How does a protein grip a surface made of short side chains and exposed backbone? The target is an ArsR family transcriptional regulator from Halobacteria, possibly a single domain of it. Its site, mostly strands and loops, mixes small and hydrophobic residues with a few charges, so a binder must cover nonpolar patches while satisfying the polar groups beside them.

Target sequence: MGDSEDSDDERDDTGKFTEKYPASAFLDALRNLGGAAGTADVADEIGCPQRTAYHRLSNLRDDGQIDSRQVGGAMLWVVENGG

Starting nanobody: EVQLVESGGGLVQAGDSLRLSCTASGRISSSSPMAWFRQAPGKEREFVSVIYPRFGLTDYADSVRGRFSISADSAKNTVYLQMNSLKPEDTAVYYCAVGPPFSLRVERLGDADAHWGQGTQVTVSS

In silico complex, binder last:
């Protein structure tokens, strides 16, 4: 399986390729899961450890891009769109 | 258009149990929280319990935790509140509410933010 199939020169080389788990991937995962999900479901969607998902989602929340609430011992993450 | 109808209120004695039902007429998003609130005479309307049916998650106000249980039957568009070990301070009009999809600040739902029922009176005598 070719991971490096002709992609090196098509990107901005000013010092950033996409990180392995970029913040946008977590936003996309929440949207793909219907706009809300628990940490475990986001981790499964991304294919990352749950502690990684928790940390990334927390950063997005602290930046004001998503919201969260602990419900009965579980953390529920929500993208703020729709009503 | 969604309308909510509560039922099951009544006059009971302290220590009794009561089960409230709230049935929705119309479609409710599976991502919408369903909640119970109550308002006692001379007090602000306060949060009692919430269920997020899509995730199977529930939460409760501290004053009712361990005594009340919320559940939902999505096939019947119905949410229930089982109230055990009732106390006189549980006396209130109980309201059913359905919040917007993905709403998290359920305790602060306003009249325009949600669909509300007309309420059912629960009176607990000592």
């Amino acid at each position: 399986m070719g991971d490096s199939e002709d992609s090196d020169d098509e990107r901005d080389d000013t010092g950033k390729f996409t990180e392995k788990y970029p913040a946008s991937a977590f936003l996309d995962a929440l949207r793909n899961l219907g706009g809300a999900a628990g940490t475990a479901d986001v981790a499964d969607e991304i294919g990352c450890p749950q502690r990684t998902a928790y940390h990334r989602l927390s950063n997005l929340r602290d930046d004001g891009q998503i919201d969260s609430r602990q419900v009965g011992g579980a953390m529920l993450w929500v993208v703020e769109n729709g009503g | 258009e969604v309308q909510l109808v509560e039922s099951g209120g009544g006059l009971v004695q302290a220590g009794d149990s009561l089960r409230l039902s709230c049935t929705a007429s119309g479609r409710i998003s599976s991502s919408s929280p369903m909640a119970w609130f109550r308002q006692a005479p001379g007090k602000e309307r306060e949060f009692v319990s919430v269920i997020y049916p899509r995730f199977g998650l529930t939460d409760y106000a501290d004053s009712v935790r361990g005594r009340f249980s919320i559940s939902a039957d999505s096939a019947k568009n119905t949410v229930y509140l089982q109230m055990n070990s009732l106390k006189p301070e549980d006396t209130a009009v109980y309201y059913c509410a359905v919040g917007p999809p993905f709403s998290l600040r359920v305790e602060r739902l306003g009249d325009a933010d949600a669909h509300w029922g007309q309420g059912t009176q629960v009176t607990v005598s000592s």

All structures and binding effects here are computed, and none is measured. Residues are numbered sequentially along each chain, not by an antibody scheme.

At the start, the binder's CDR2 loop lies against target A36, A37, V71, A74 and L76. Its CDR3 loop covers target G34 to A36, D67 to R69, L76 and V78. Each round makes changes to the parent sequence, the best binder so far, and is compared with it.

## Round 1: a charge and two CDR3 residues

What happens when D59K/P100I/F102M reverses a CDR2 charge and alters CDR3?

Result: Predicted binding is reduced, and the variant cannot be placed reliably. In the parent, binder D59 forms a salt bridge with target R69, which lysine might repel. Binder F102 covers target G34 to A36 and V78, while P100 has no lasting contact. Any of the changes could be responsible, and none is kept.

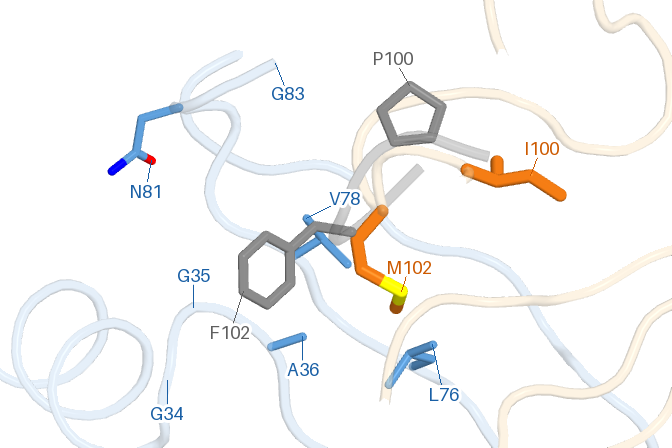
F102M and P100I, overlaid on the parent's pose near target G34 to A36 and V78, with old side chains gray, new ones orange and target residues blue. Throughout, dashed lines are the polar contacts of just the one model drawn; some don't hold up in repeat predictions, and the text doesn't count them.

## Round 2: tryptophan at 106

What does V106W, a much larger side chain in CDR3, do?

Result: The change is computed to be favorable and is carried forward. Valine only grazes target R69, whereas tryptophan lies against both R69 and V71. Its broad ring probably suits the arginine's long side chain and the nonpolar valine. Binder D59 also gains a hydrogen bond to the target's G72 backbone, although binder F55 loses target A37 and binder L104 loses target L76.

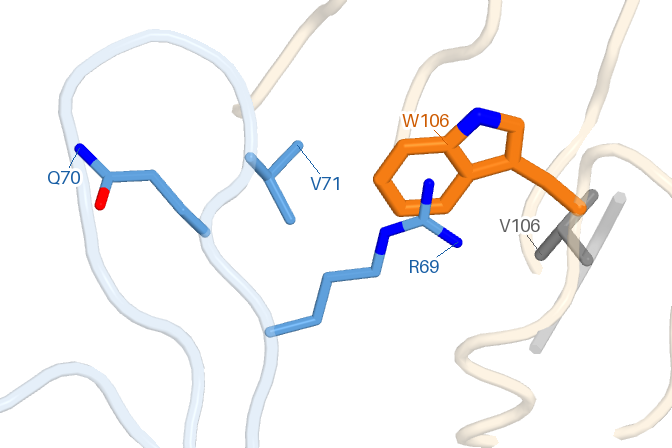
V106W beside target R69, Q70 and V71.

## Round 3: three CDR2 residues

How does the binder respond to Y52A/L57F/D59N?

Result: It comes out far behind in the prediction, with no dependable binding geometry. Binder Y52 and L57 normally share target V71 and L76, with L57 also reaching A74. Alanine removes a ring, phenylalanine adds one, and asparagine neutralizes the residue bonded to target G72. These effects cannot be separated.

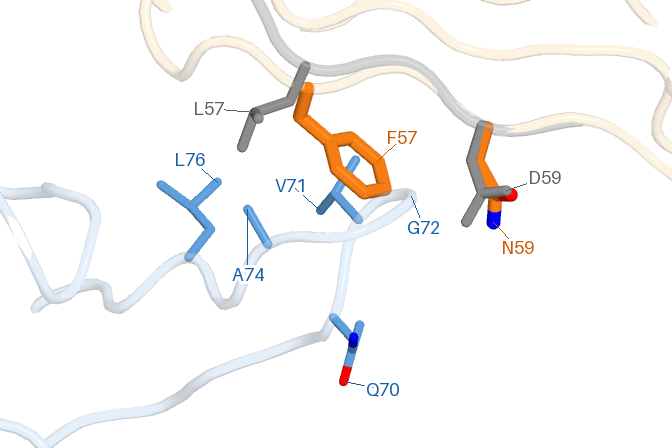
L57F and D59N, superimposed on the parent's pose near target V71, G72, A74 and L76.

## Round 4: tyrosine at 59

What about D59Y on its own?

Result: This is a much poorer predicted binder, and its position on the target is uncertain. The parent's aspartate hydrogen-bonds to the target's G72 backbone. A bulky tyrosine probably cannot reproduce that short polar contact.

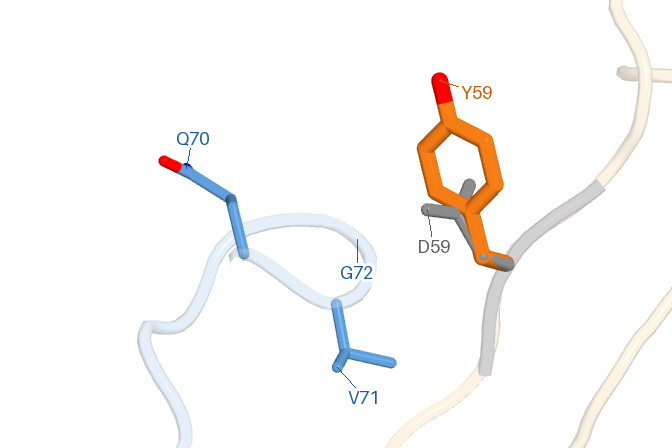
D59Y, set onto the parent's pose beside target Q70, V71 and G72.

## Round 5: phenylalanine at 105

Does R105F, exchanging a charge for a nonpolar ring, make a difference?

Result: The variant underperforms in silico. Binder R105 began with a salt bridge to target D67, but in this parent it only brushes R69 and G83. Phenylalanine likewise skims R69, and binder D59 settles against target G72. These small shifts do not explain the decline.

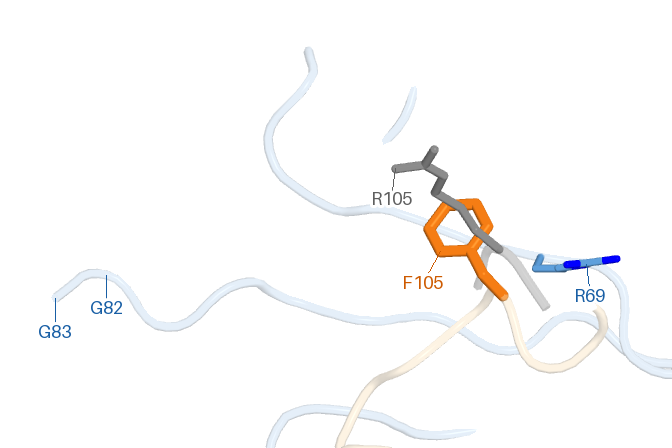
R105F near target R69, G82 and G83.

## Round 6: polar residues in two loops

How does Y52T/D59N/F102Y fare?

Result: The combination is computed to be strongly unfavorable, and no trustworthy complex emerges. Threonine replaces the ring covering target V71 and L76, asparagine alters the partner of target G72, and tyrosine adds a hydroxyl to the ring over target G34 to A36 and V78. Y52 and D59 also change together in round 3, which casts suspicion on them without isolating either.

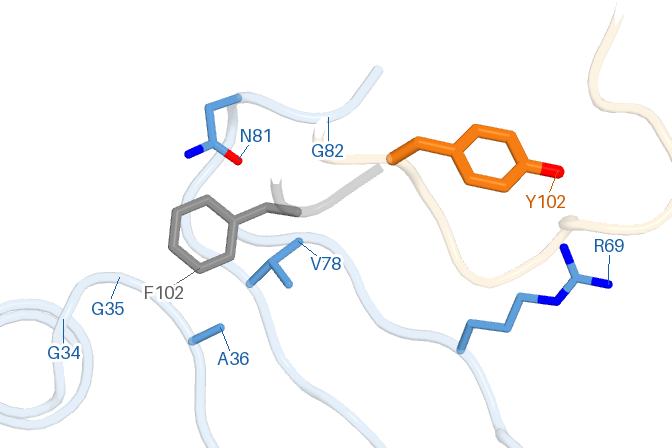
F102Y, overlaid on the parent's pose near target G34 to A36 and V78.

## Round 7: valine at 104

What follows from L104V, which shortens a hydrophobic side chain by one carbon?

Result: Predicted binding is sharply reduced, and the binder's placement becomes unreliable. Leucine nestles against target D67, S68, R69 and V78 while its backbone hydrogen-bonds to R69. Valine is shorter and branches nearer the backbone, so it may fail to fill the same space.

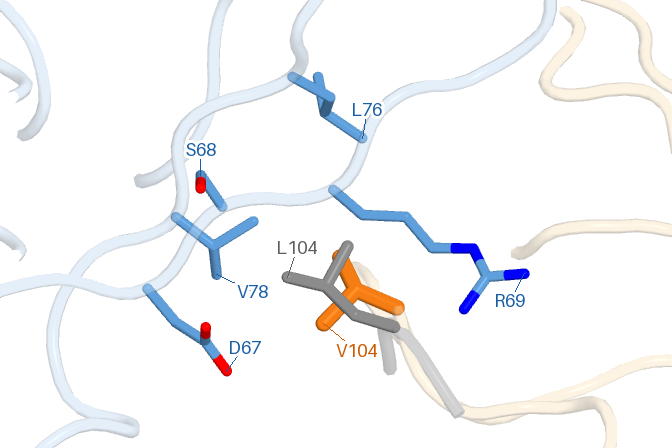
L104V among target D67, S68, R69, L76 and V78.

## Round 8: a larger ring and two positive charges

Where does Y52W/D59R/L104K leave the design?

Result: It falls far behind in the prediction, without a well-defined complex. Tryptophan enlarges the ring on target V71 and L76, arginine replaces the aspartate bonded to target G72, and lysine puts a charge where leucine meets target R69 and V78. Each is a plausible cause.

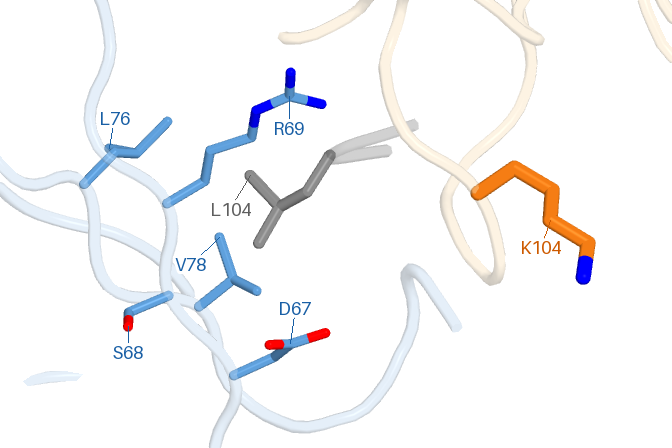
L104K, superimposed on the parent's pose among target D67 to R69, L76 and V78.

## Round 9: tyrosine at 105

What does R105Y, a ring with a hydroxyl, bring?

Result: Predicted binding is essentially unchanged, so the parent stays. Tyrosine hydrogen-bonds to target D67, where arginine only skims R69 and G83. That bond may explain why it fares better than phenylalanine, but a new hydrogen bond does not guarantee a net gain.

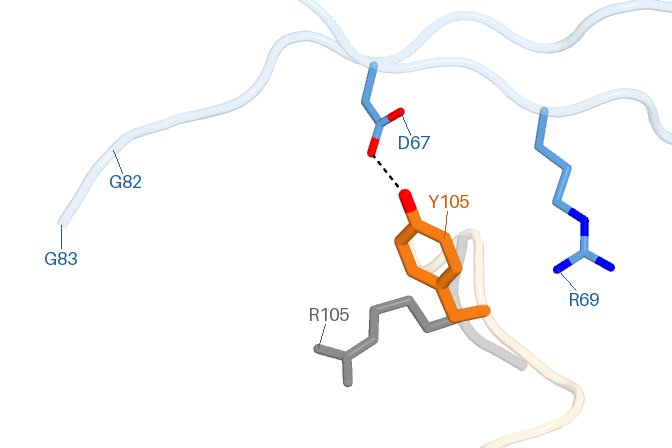
R105Y near target D67, R69, G82 and G83.

## Round 10: CDR1 and CDR2 together

What is the effect of S31N/F55L/T58Y?

Result: This is a far better predicted binder, and it becomes the parent sequence. Binder N31 hydrogen-bonds to the target's G34 backbone, where serine had no lasting contact. L55 rests on target A36 and A37, where phenylalanine met A36 and L76. Y58 touches target V71 and G72 only lightly, without threonine's backbone bond to G72.

Nearby, binder R54 gains a hydrogen bond to the target's A36 backbone, D59 closes against target G72, and L104 regains target L76, while L57 loses target A74. A closer fit to exposed backbone may underlie the gain, but no single change can take the credit.

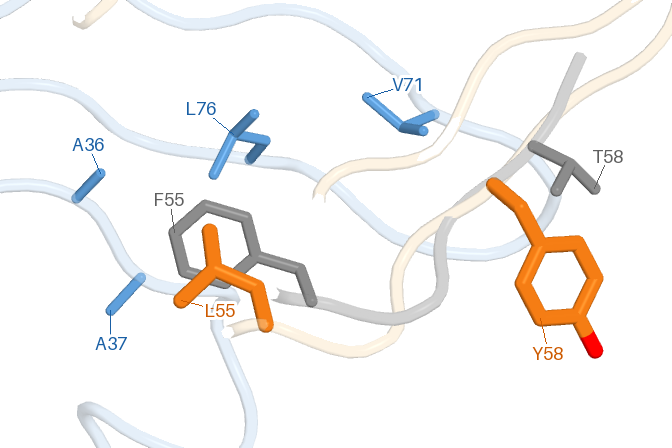
F55L and T58Y with target A36, A37, V71 and L76.

## Round 11: phenylalanine at 104

How does the larger hydrophobic side chain of L104F fit?

Result: It underperforms badly in silico. Phenylalanine keeps the backbone bond to target R69 and contacts with D67, R69 and V78, but loses S68 and L76. Binder L55 also loses target A37, though binder F102 picks up target G34. Since both valine and phenylalanine fall short, leucine's particular shape seems to matter.

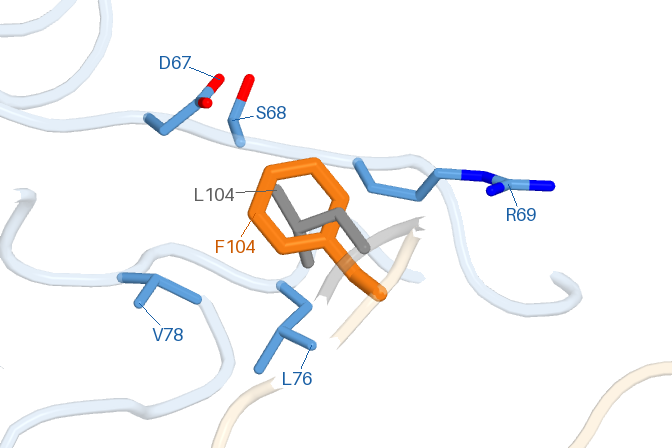
L104F among target D67, S68, R69, L76 and V78.

## Round 12: arginine at 59

What does D59R do when made alone?

Result: The change is computed to be highly unfavorable, and the binding geometry is uncertain. The parent's aspartate sits against target V71 and G72 and hydrogen-bonds to the G72 backbone. Arginine is much longer and positively charged, with target R69 nearby. Together with D59Y, this suggests room for only a compact polar group.

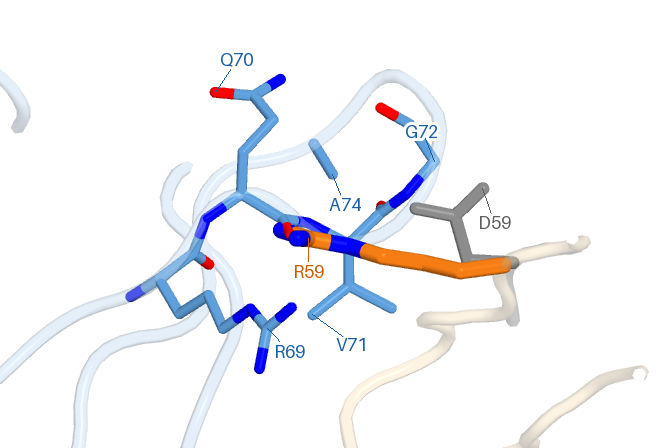
D59R, set onto the parent's pose near target R69 to G72 and A74.

## Round 13: asparagine at 102

What happens when F102N trades a ring for a small amide?

Result: The variant comes out about level in the prediction and is not kept. Phenylalanine covers target G35, A36 and V78. Asparagine retains G35 and A36, gives up V78, and hydrogen-bonds to the G34 backbone. The polar contact may compensate for the lost hydrophobic one.

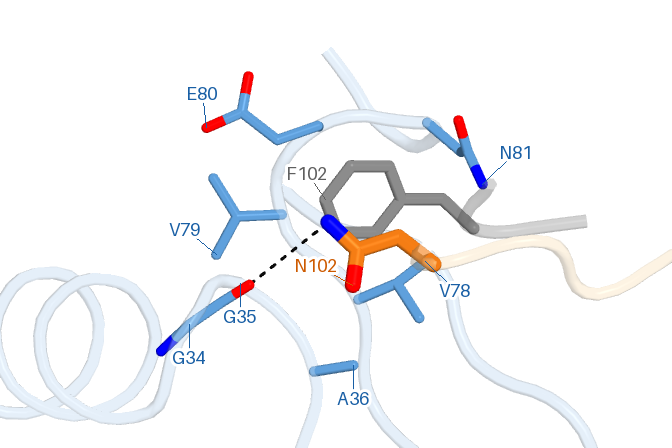
F102N near target G34, G35, A36 and V78.

## Round 14: valine at 58

Does Y58V, which removes a ring from CDR2, matter?

Result: Predicted binding holds roughly steady, and tyrosine stays. It only brushes target V71 and G72, while valine makes a backbone-to-backbone hydrogen bond with G72, as threonine did. Such a bond needs no particular side chain, and the ring appears dispensable.

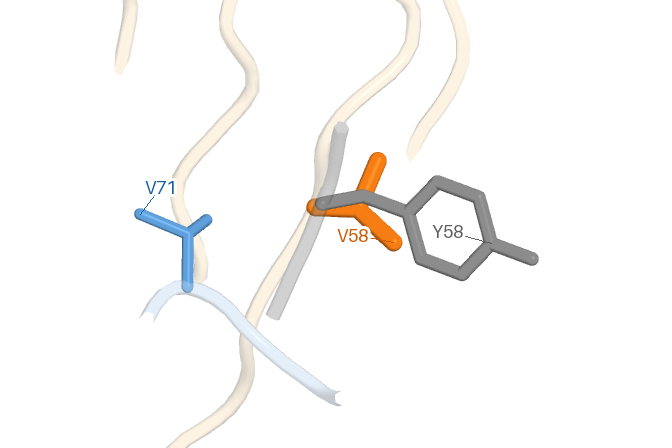
Y58V beside target V71.

## Round 15: leucine at 99

What comes of G99L, which adds a side chain near the start of CDR3?

Result: The variant outperforms its parent in silico and is carried forward. Neither glycine nor leucine has a lasting contact with the target, so contacts do not explain the gain. Leucine might restrain the loop or fill space within the binder, but that is conjecture.

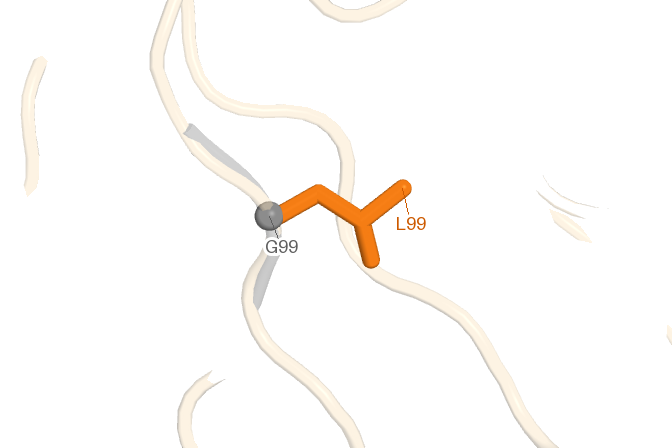
G99L, with no target residue close enough to be drawn.

## Round 16: aspartate at 105

How does the charge reversal R105D fare?

Result: The change is computed to be about neutral, and arginine remains. Both side chains merely graze target R69, which suggests that the sign of the charge matters little here.

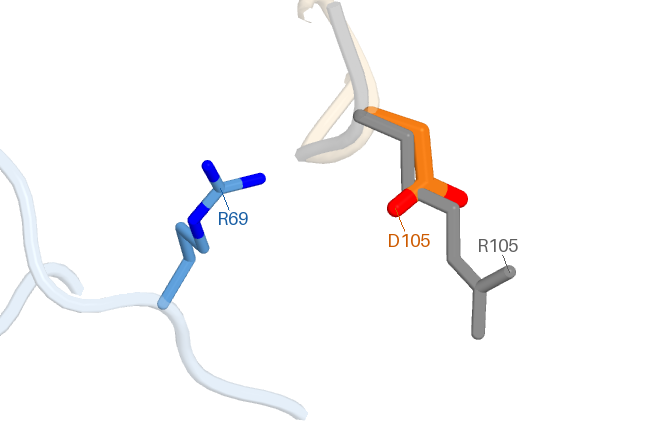
R105D beside target R69.

## What the predictions favor

The best design overall carries S31N/F55L/T58Y/G99L/V106W. It is a far better predicted binder than the starting nanobody, with a confidently modelled interface.

Final sequence: EVQLVESGGGLVQAGDSLRLSCTASGRISSNSPMAWFRQAPGKEREFVSVIYPRLGLYDYADSVRGRFSISADSAKNTVYLQMNSLKPEDTAVYYCAVLPPFSLRWERLGDADAHWGQGTQVTVSS

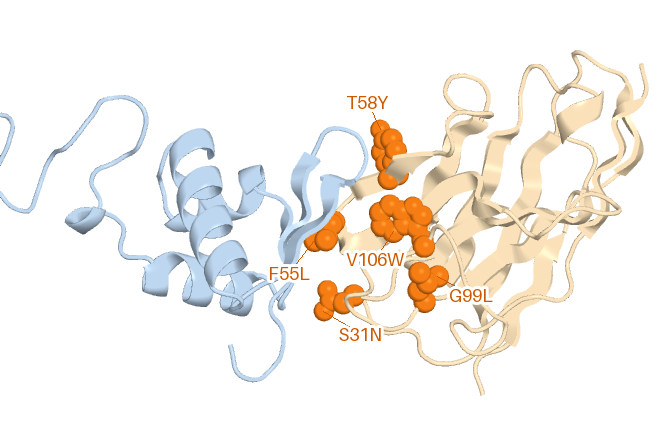
The whole final complex, with the target pale blue, the binder pale orange and side chains that differ from the start as orange spheres.

The predictions favor fitted hydrophobic side chains over the target's strands. Binder L104 lies against target D67 to R69, L76 and V78, and W106 covers target R69 and V71, with binder E107 forming a salt bridge to R69. Binder Y52 and L57 share target V71 and L76, and L55 covers target A36 and A37, though these three are never tested singly.

Around them, the predictions favor hydrogen bonds to the target's backbone: binder N31 to G34, R54 to L33 and A36, and D59 to G72. The backbone of binder Y58 also bonds to G72 in the final model. Leucine is preferred to glycine at binder position 99, despite making no steady contact.

There is latitude at binder position 58 (tyrosine or valine), 102 (phenylalanine or asparagine) and 105 (arginine, tyrosine or aspartate, though phenylalanine is disfavored). The predictions argue most clearly against replacing binder D59 with a bulky or positive residue, and against making L104 either shorter or aromatic.